User: The target is a putative endonuclease protein.

Target sequence: MKVFLVIDGEPVGKERPRFNLATKRTYTPNKTRDYEGLIRWLYQSKVKYYFTGYIKMTLRCYYSIAKSNSKKVKEQKRNNVLRPSKKPDIDNVVKIIADSLNEIAYKDDTQIVEVVASKYYSDNPRVEVILEDVI

Starting minibinder: QHLPGESPAQRSVRLQKELIRVAGMLIRYSKRSGNLKASTVRLVLESFREAGASLVDYAEIGRDIDAAGSDVPALIEVVKKAYRQLKASYRAAQ

Predicted complex (target, then binder):
């Protein structure tokens, strides 16, 4: 089985819990929490498949092209001559997607035995998620 | 999902709070992308119903979705209306 999900918006990466000096508590930033919630809701609402075996995850991460870039630089970004060498790091994007889908798409992300992830620029920033059974 | 020791009323409040965040993000992302389907808005509305959002006018919002059809700006306004009603439901439930 192969499923496809699009998460609109600039890619977000899993971050370490932060410490709030005023409350003396660790916390997850609101941006990260909200992104995780959106991922779960999107999968539950649009994908009617639960993975019980080995999984291959493929991510295509599309980062925004700055409006201030020259016409030449924008074109280089659109045609993949320039690639995003910036945060969030791709491993952190994999982590936030994989963690968010625990008990939603699969029981545990330890079932993911293959990962392919790529960074691109696009005028339409998003993360494309492909999950598929591995024979 | 159920948390240990959580009453049905506590669960309803927690789910409504989570859906406020989801709906807010859908509004923002749809405005930027220009993409929103009536079927997605129907799923949002059904999620509100399942969470027990009592001040949402499901019949009216359902008619608004049907009237909007594939008109993305109109669908965004429908989600905004439902979102305001969900916030009112959440406040009343606390």
């Amino acid at each position: 089985m192969k499923v496809f999900l699009v998460i609109d918006g600039e890619p977000v990466g899993k971050e370490r819990p932060r410490f709030n000096l005023a409350t003396k508590r660790t916390y997850t930033p609101n941006k990260t929490r909200d992104y995780e919630g959106l991922i779960r809701w999107l999968y539950q609402s649009k994908v009617k498949y639960y993975f019980t075996g080995y999984i291959k995850m493929t991510l295509r991460c599309y980062y925004s092209i700055a409006k201030s870039n020259s016409k030449k630089v924008k074109e280089q970004k659109r045609n993949n001559v320039l690639r995003p060498s910036k945060k969030p790091d791709i491993d952190n994007v994999v982590k936030i997607i994989a963690d968010s889908l625990n008990e939603i798409a699969y029981k545990d992300d330890t079932q993911i035995v293959e990962v392919v992830a790529s960074k691109y620029y696009s005028d339409n920033p998003r993360v494309e998620v492909i999950l598929e059974d591995v024979i | 999902q159920h948390l240990p020791g959580e009453s049905p009323a506590q669960r309803s409040v927690r789910l409504q709070k989570e859906l406020i965040r989801v709906a807010g993000m859908l509004i923002r992302y749809s405005k930027r992308s220009g993409n929103l389907k009536a079927s997605t808005v129907r799923l949002v509305l059904e999620s509100f119903r399942e969470a027990g959002a009592s001040l949402v006018d499901y019949a009216e919002i359902g008619r608004d979705i049907d009237a909007a059809g594939s008109d993305v700006p109109a669908l965004i306004e429908v989600v905004k209306k439902a979102y305001r009603q969900l916030k009112a439901s959440y406040r009343a439930a606390q």

All structures and binding effects here are computed, not measured. What happens with R21Q and M25V together in the binder?

Model: Both sit in helix 1. R21 lies against target R33 and D34, close to R33's like charge, and M25 touches D34. The modelled interaction is essentially unchanged. Q21 makes no steady contact, while V25 still meets D34. Relief from repulsion may be offset by lost packing. The starting design remains the running best.

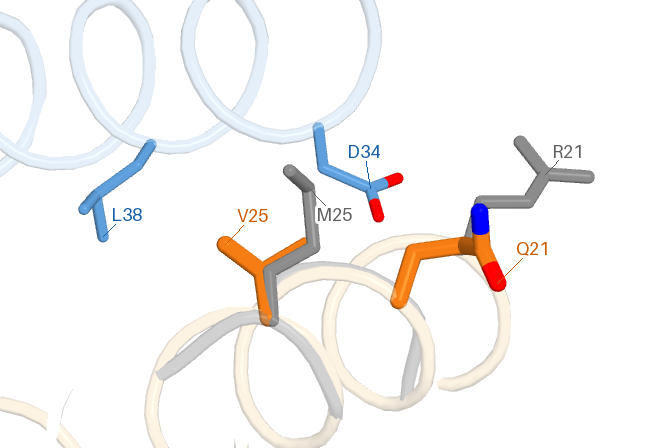
M25V and R21Q near target D34 and L38, with old side chains gray, new ones orange and target residues blue. Dashes in these pictures mark polar contacts in a single prediction; a bond that most other predictions lack is treated as absent in the text.

User: What does T40E do?

Model: T40, in binder helix 2, rests against target W41. The modelled interface deteriorates sharply, and no reliable pose emerges. A longer, charged side chain probably fits poorly against the largely nonpolar tryptophan ring.

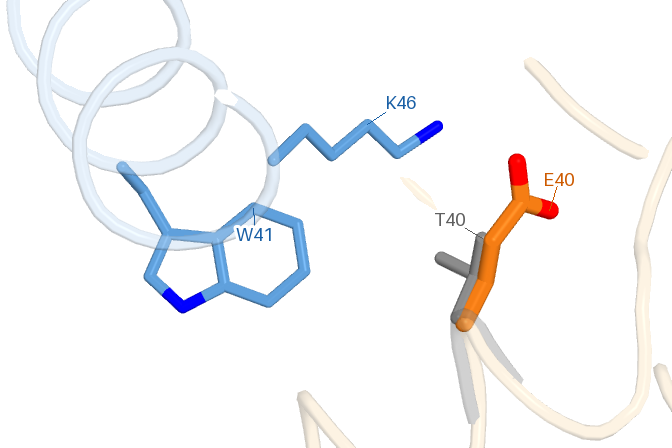
T40E laid onto the earlier pose, with target W41 and K46.

User: And V44E?

Model: V44, one turn along helix 2, also contacts target W41. This substitution is computed to be highly unfavorable. The binder cannot be placed with confidence, plausibly because burying a carboxylate against the ring strips away its water without supplying a charge partner.

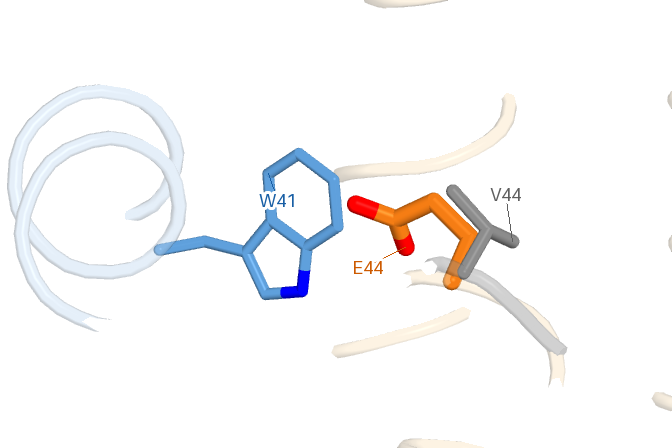
V44E superimposed on the earlier pose beside target W41.

User: How about M25H with L43T?

Model: Binder M25 touches target D34, while L43 in helix 2 spans target W41, S45 and K46. The modelled interaction gets much weaker, leaving no trustworthy arrangement to inspect. Both replacements are more polar and differently shaped, and either could be responsible.

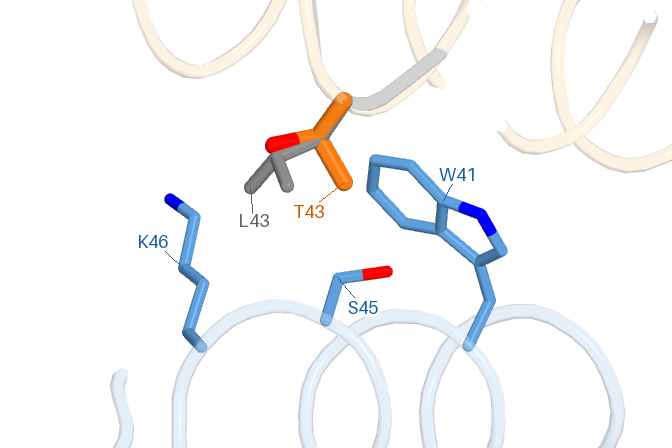
L43T laid onto the earlier pose, with target W41, S45 and K46.

User: What about L43G alone?

Model: This removes the leucine side chain that meets target W41, S45 and K46. The modelled interface holds about level, so the substitution is not kept. G43 only grazes W41, but hydrogen bonds appear from binder N35 to target N124 and from binder T40 to target K46. These may compensate for the missing packing.

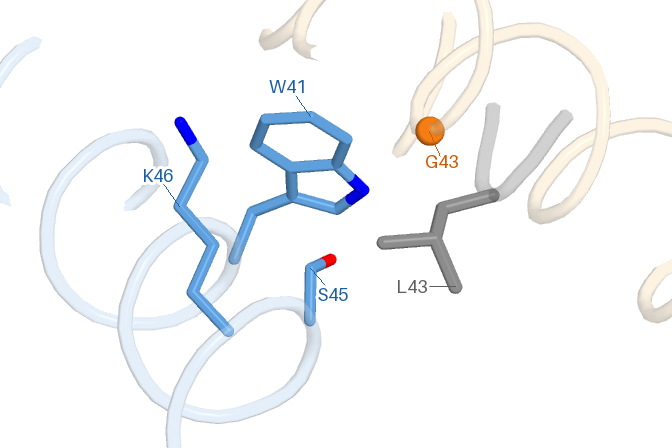
L43G beside target W41, S45 and K46.

User: How does S33K fare?

Model: S33, in binder helix 1, only brushes target N124. The substitution is computed to be roughly neutral. K33 sits near the like charge of target K31, while binder M25 gains contact with target G37, so a small cost and a small gain may cancel.

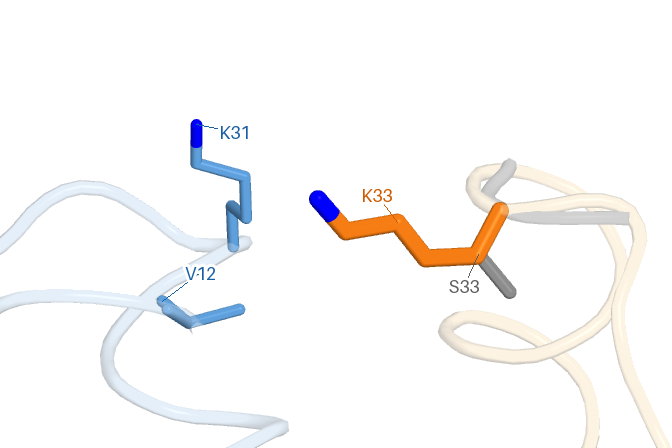
S33K with target V12 and K31, the old binder laid onto the new pose.

User: What follows from L26F?

Model: L26, in binder helix 1, leans on target W41. With phenylalanine, the modelled interaction becomes far weaker, and the binder's placement is uncertain. Since both residues are hydrophobic, the likely problem is the ring's size and rigid shape.

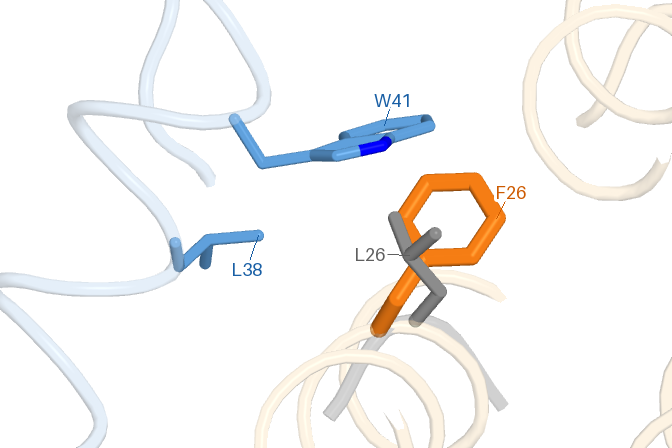
L26F laid onto the earlier pose, with target L38 and W41.

User: And L43Y?

Model: This again replaces the leucine lying across target W41, S45 and K46. Tyrosine is computed to be strongly unfavorable and yields no dependable pose. Given that glycine is tolerated, crowding seems a better explanation than loss of the leucine's contacts.

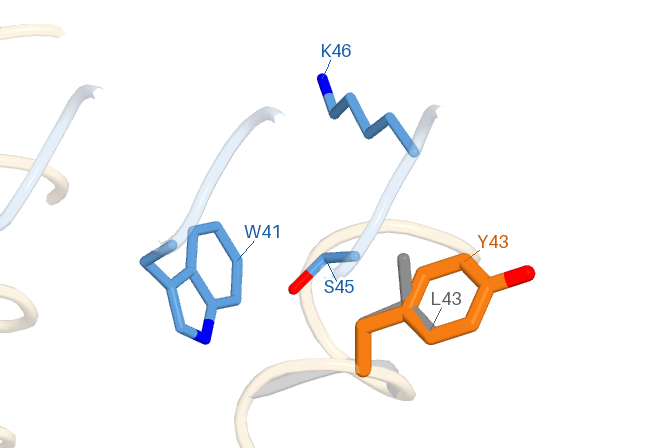
L43Y superimposed on the earlier pose near target W41, S45 and K46.

User: What does V22W do?

Model: V22 is another helix 1 residue touching target W41. The modelled interface deteriorates severely. No convincing bound arrangement is found, perhaps because a space suited to valine cannot hold a bulky indole.

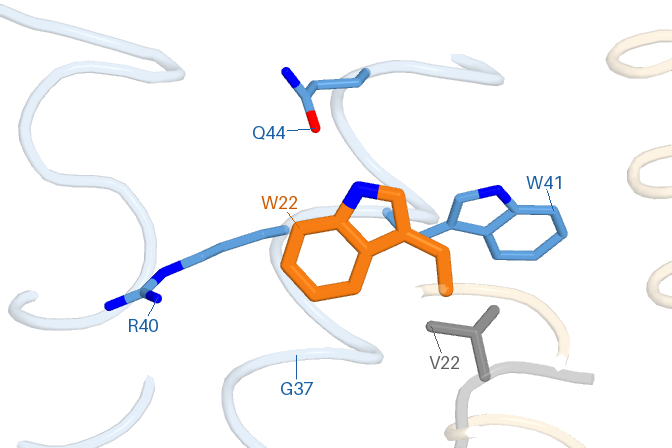
V22W with target G37, R40, W41 and Q44.

User: What if L26D is combined with R32Y?

Model: Binder L26 contacts target W41, and R32, late in helix 1, skims target G9 and E10. Together the substitutions make the modelled interaction much weaker, with no reliable pose. Placing a charge at a hydrophobic contact is a plausible cause, although this variant cannot separate the two effects.

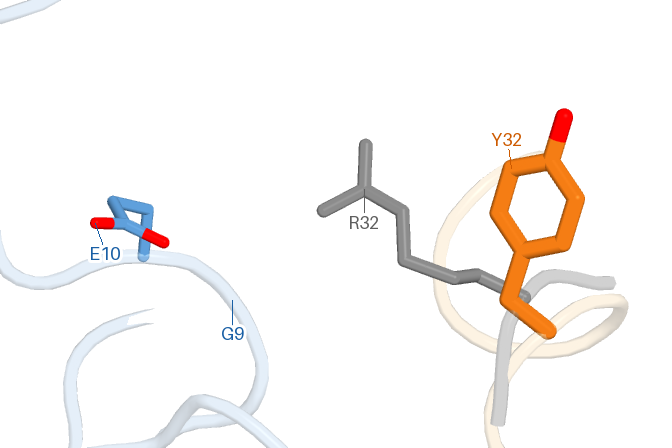
R32Y laid onto the earlier pose, with target G9 and E10.

User: And L26W with L43S?

Model: Both binder leucines touch target W41, and L43 also reaches target S45 and K46. The pair is computed to be very unfavorable, and the bound geometry is unresolved. Excess bulk at position 26 would agree with L26F, but serine may contribute. The starting design is still the running best.

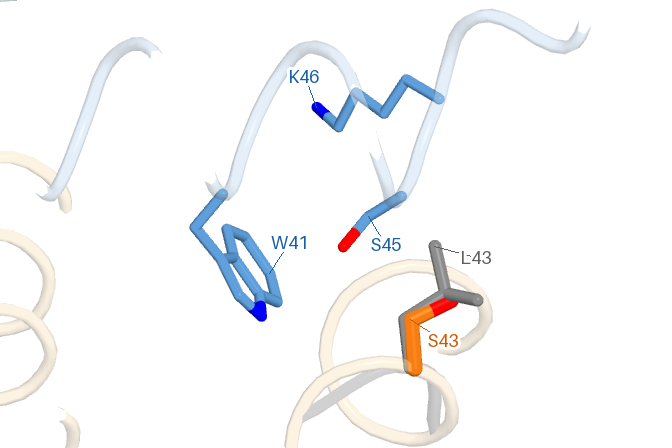
L43S superimposed on the earlier pose, with target W41, S45 and K46.

User: What happens with M25A?

Model: Binder M25 lies against target D34. The modelled interaction gets much stronger, and this variant becomes the running best. A25 touches both D34 and target L38, binder R32 now meets target K31, and binder R21 is no longer close to the like charge of target R33. The small methyl group probably lets helix 1 settle more snugly against the target helix.

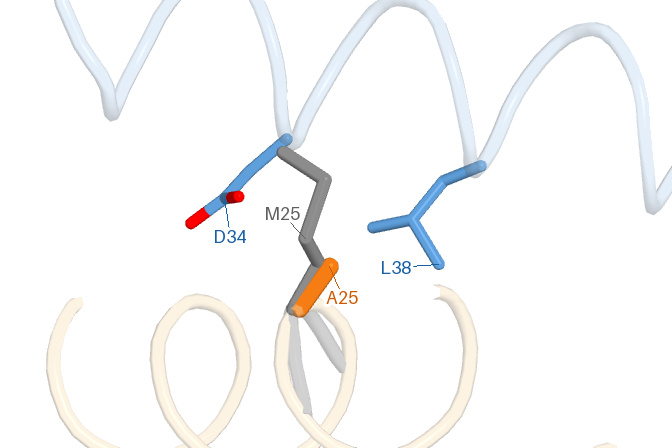
M25A with target D34 and L38, the old binder laid onto the new pose.

User: From there, what does A25H do?

Model: Binder A25 nestles against target D34 and L38. The modelled interface deteriorates greatly, so alanine stays. H25 touches those residues plus target Y35, but binder Y29 loses contact with L38, and binder R21 again approaches target R33. The ring seems to wedge the helix out of position, costing more than its added contact provides.

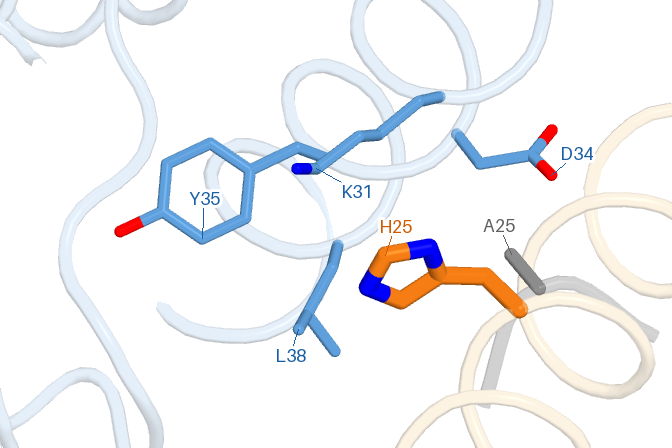
A25H among target K31, D34, Y35 and L38.

User: How about R32Y together with S33Q?

Model: In the running best, R32 rests on target K31, and S33 has no steady partner. The modelled interface improves, and both substitutions are carried forward. Y32 keeps the K31 contact and adds a hydrogen bond to it. Q33 lies against target G9 and E10 and hydrogen-bonds to the E10 backbone, while binder Y29 loses its own bond to that backbone. Neutral polar groups may suit this lysine and loop, though neither substitution can be credited alone.

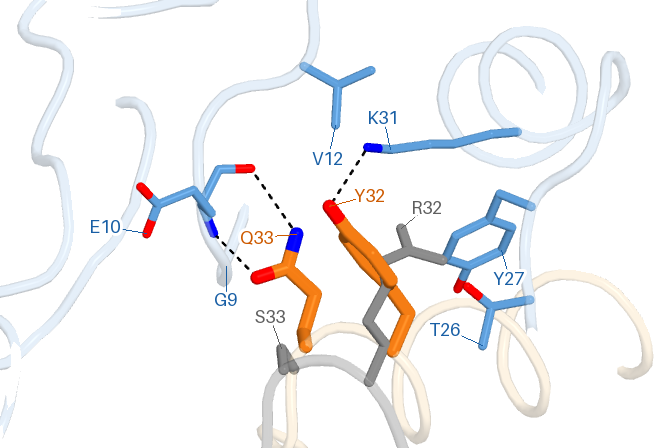
R32Y and S33Q with target residues including G9, E10 and K31.

User: What about N35I?

Model: N35, in the binder loop after helix 1, makes only glancing contact with target D8, G9 and P125. Isoleucine is computed to be favorable and joins the running best. I35 packs against P125, whose nonpolar ring probably suits a hydrocarbon side chain better than an amide.

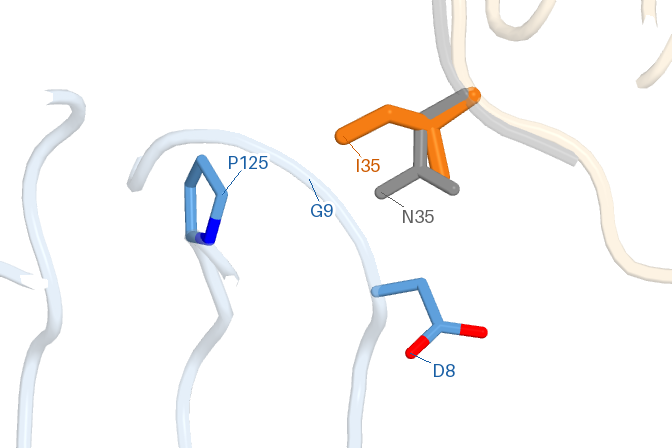
N35I beside target D8, G9 and P125.

User: And G62S?

Model: G62 sits in binder helix 3, with no steady target contact. The modelled interaction stays about the same, and glycine is retained. Serine finds no partner on the target either, which likely explains the result.

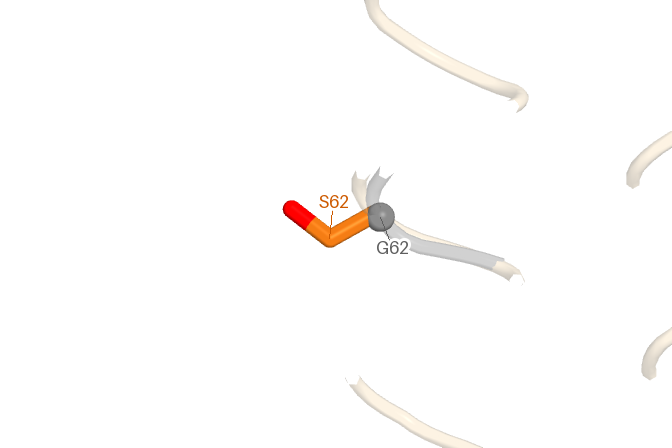
G62S, with no target residue close enough to be drawn.

User: What do Y32R and V44F do together?

Model: Binder Y32 touches and hydrogen-bonds to target K31, while V44 contacts target W41. The pair is computed to be about neutral, leaving the running best in place. R32 still touches K31 without the hydrogen bond, and F44 lies against W41. Position 44 apparently has room for a ring, though opposing effects of the two substitutions could be hidden.

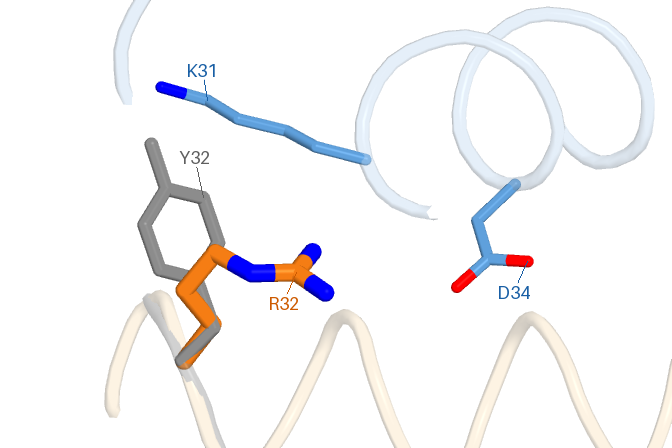
Y32R near target K31 and D34.

User: How does K17R fare?

Model: K17, in binder helix 1, has no lasting contact with the target. The modelled interface shows no real change, and the substitution is not kept. Arginine preserves the charge and also makes no steady contact, so the target presumably encounters much the same surface.

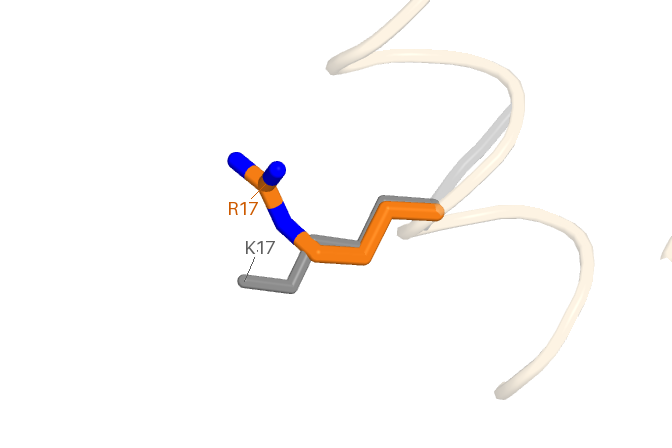
K17R, with no target residue near enough to show.

User: Which design is best overall, and what does this target want from a binder?

Model: The best carries M25A, R32Y, S33Q and N35I. Its modelled interaction is far stronger than the starting design's, and its interface is predicted with confidence.

Final sequence: QHLPGESPAQRSVRLQKELIRVAGALIRYSKYQGILKASTVRLVLESFREAGASLVDYAEIGRDIDAAGSDVPALIEVVKKAYRQLKASYRAAQ

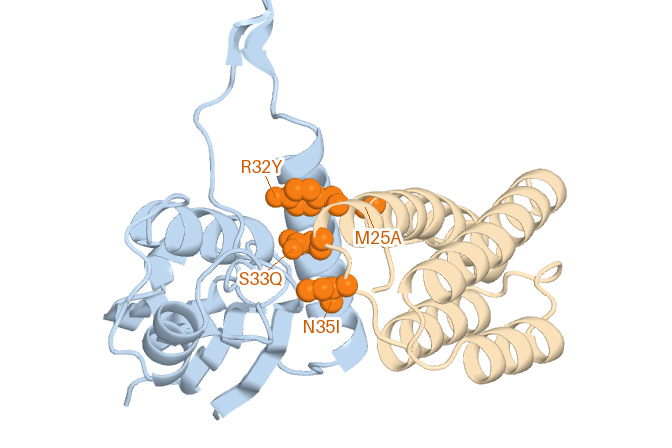
The whole final complex, with the target pale blue, the binder pale orange and side chains that differ from the start as orange spheres.

The predictions favor surrounding target W41 with compact, uncharged side chains: binder V22, T40, L43 and V44 pack against it, and S47 supplies a hydrogen bond. Binder position 25 does best as alanine, facing target D34 and L38, with binder L26 and Y29 also covering L38.

Around this core, they favor isoleucine at binder position 35 against target P125, and the neutral polar pair Y32 and Q33, bonding to target K31 and the E10 backbone. Binder Y29 hydrogen-bonds to the backbone of target D8, while binder R28 and K37 form salt bridges with target D34 and D8, respectively, although no variant tests these three binder positions.

The predictions argue against glutamate at binder positions 40 and 44, histidine at 25, and large aromatic rings at 22, 26 and 43. At the center of this site, they favor a close fit over added bulk.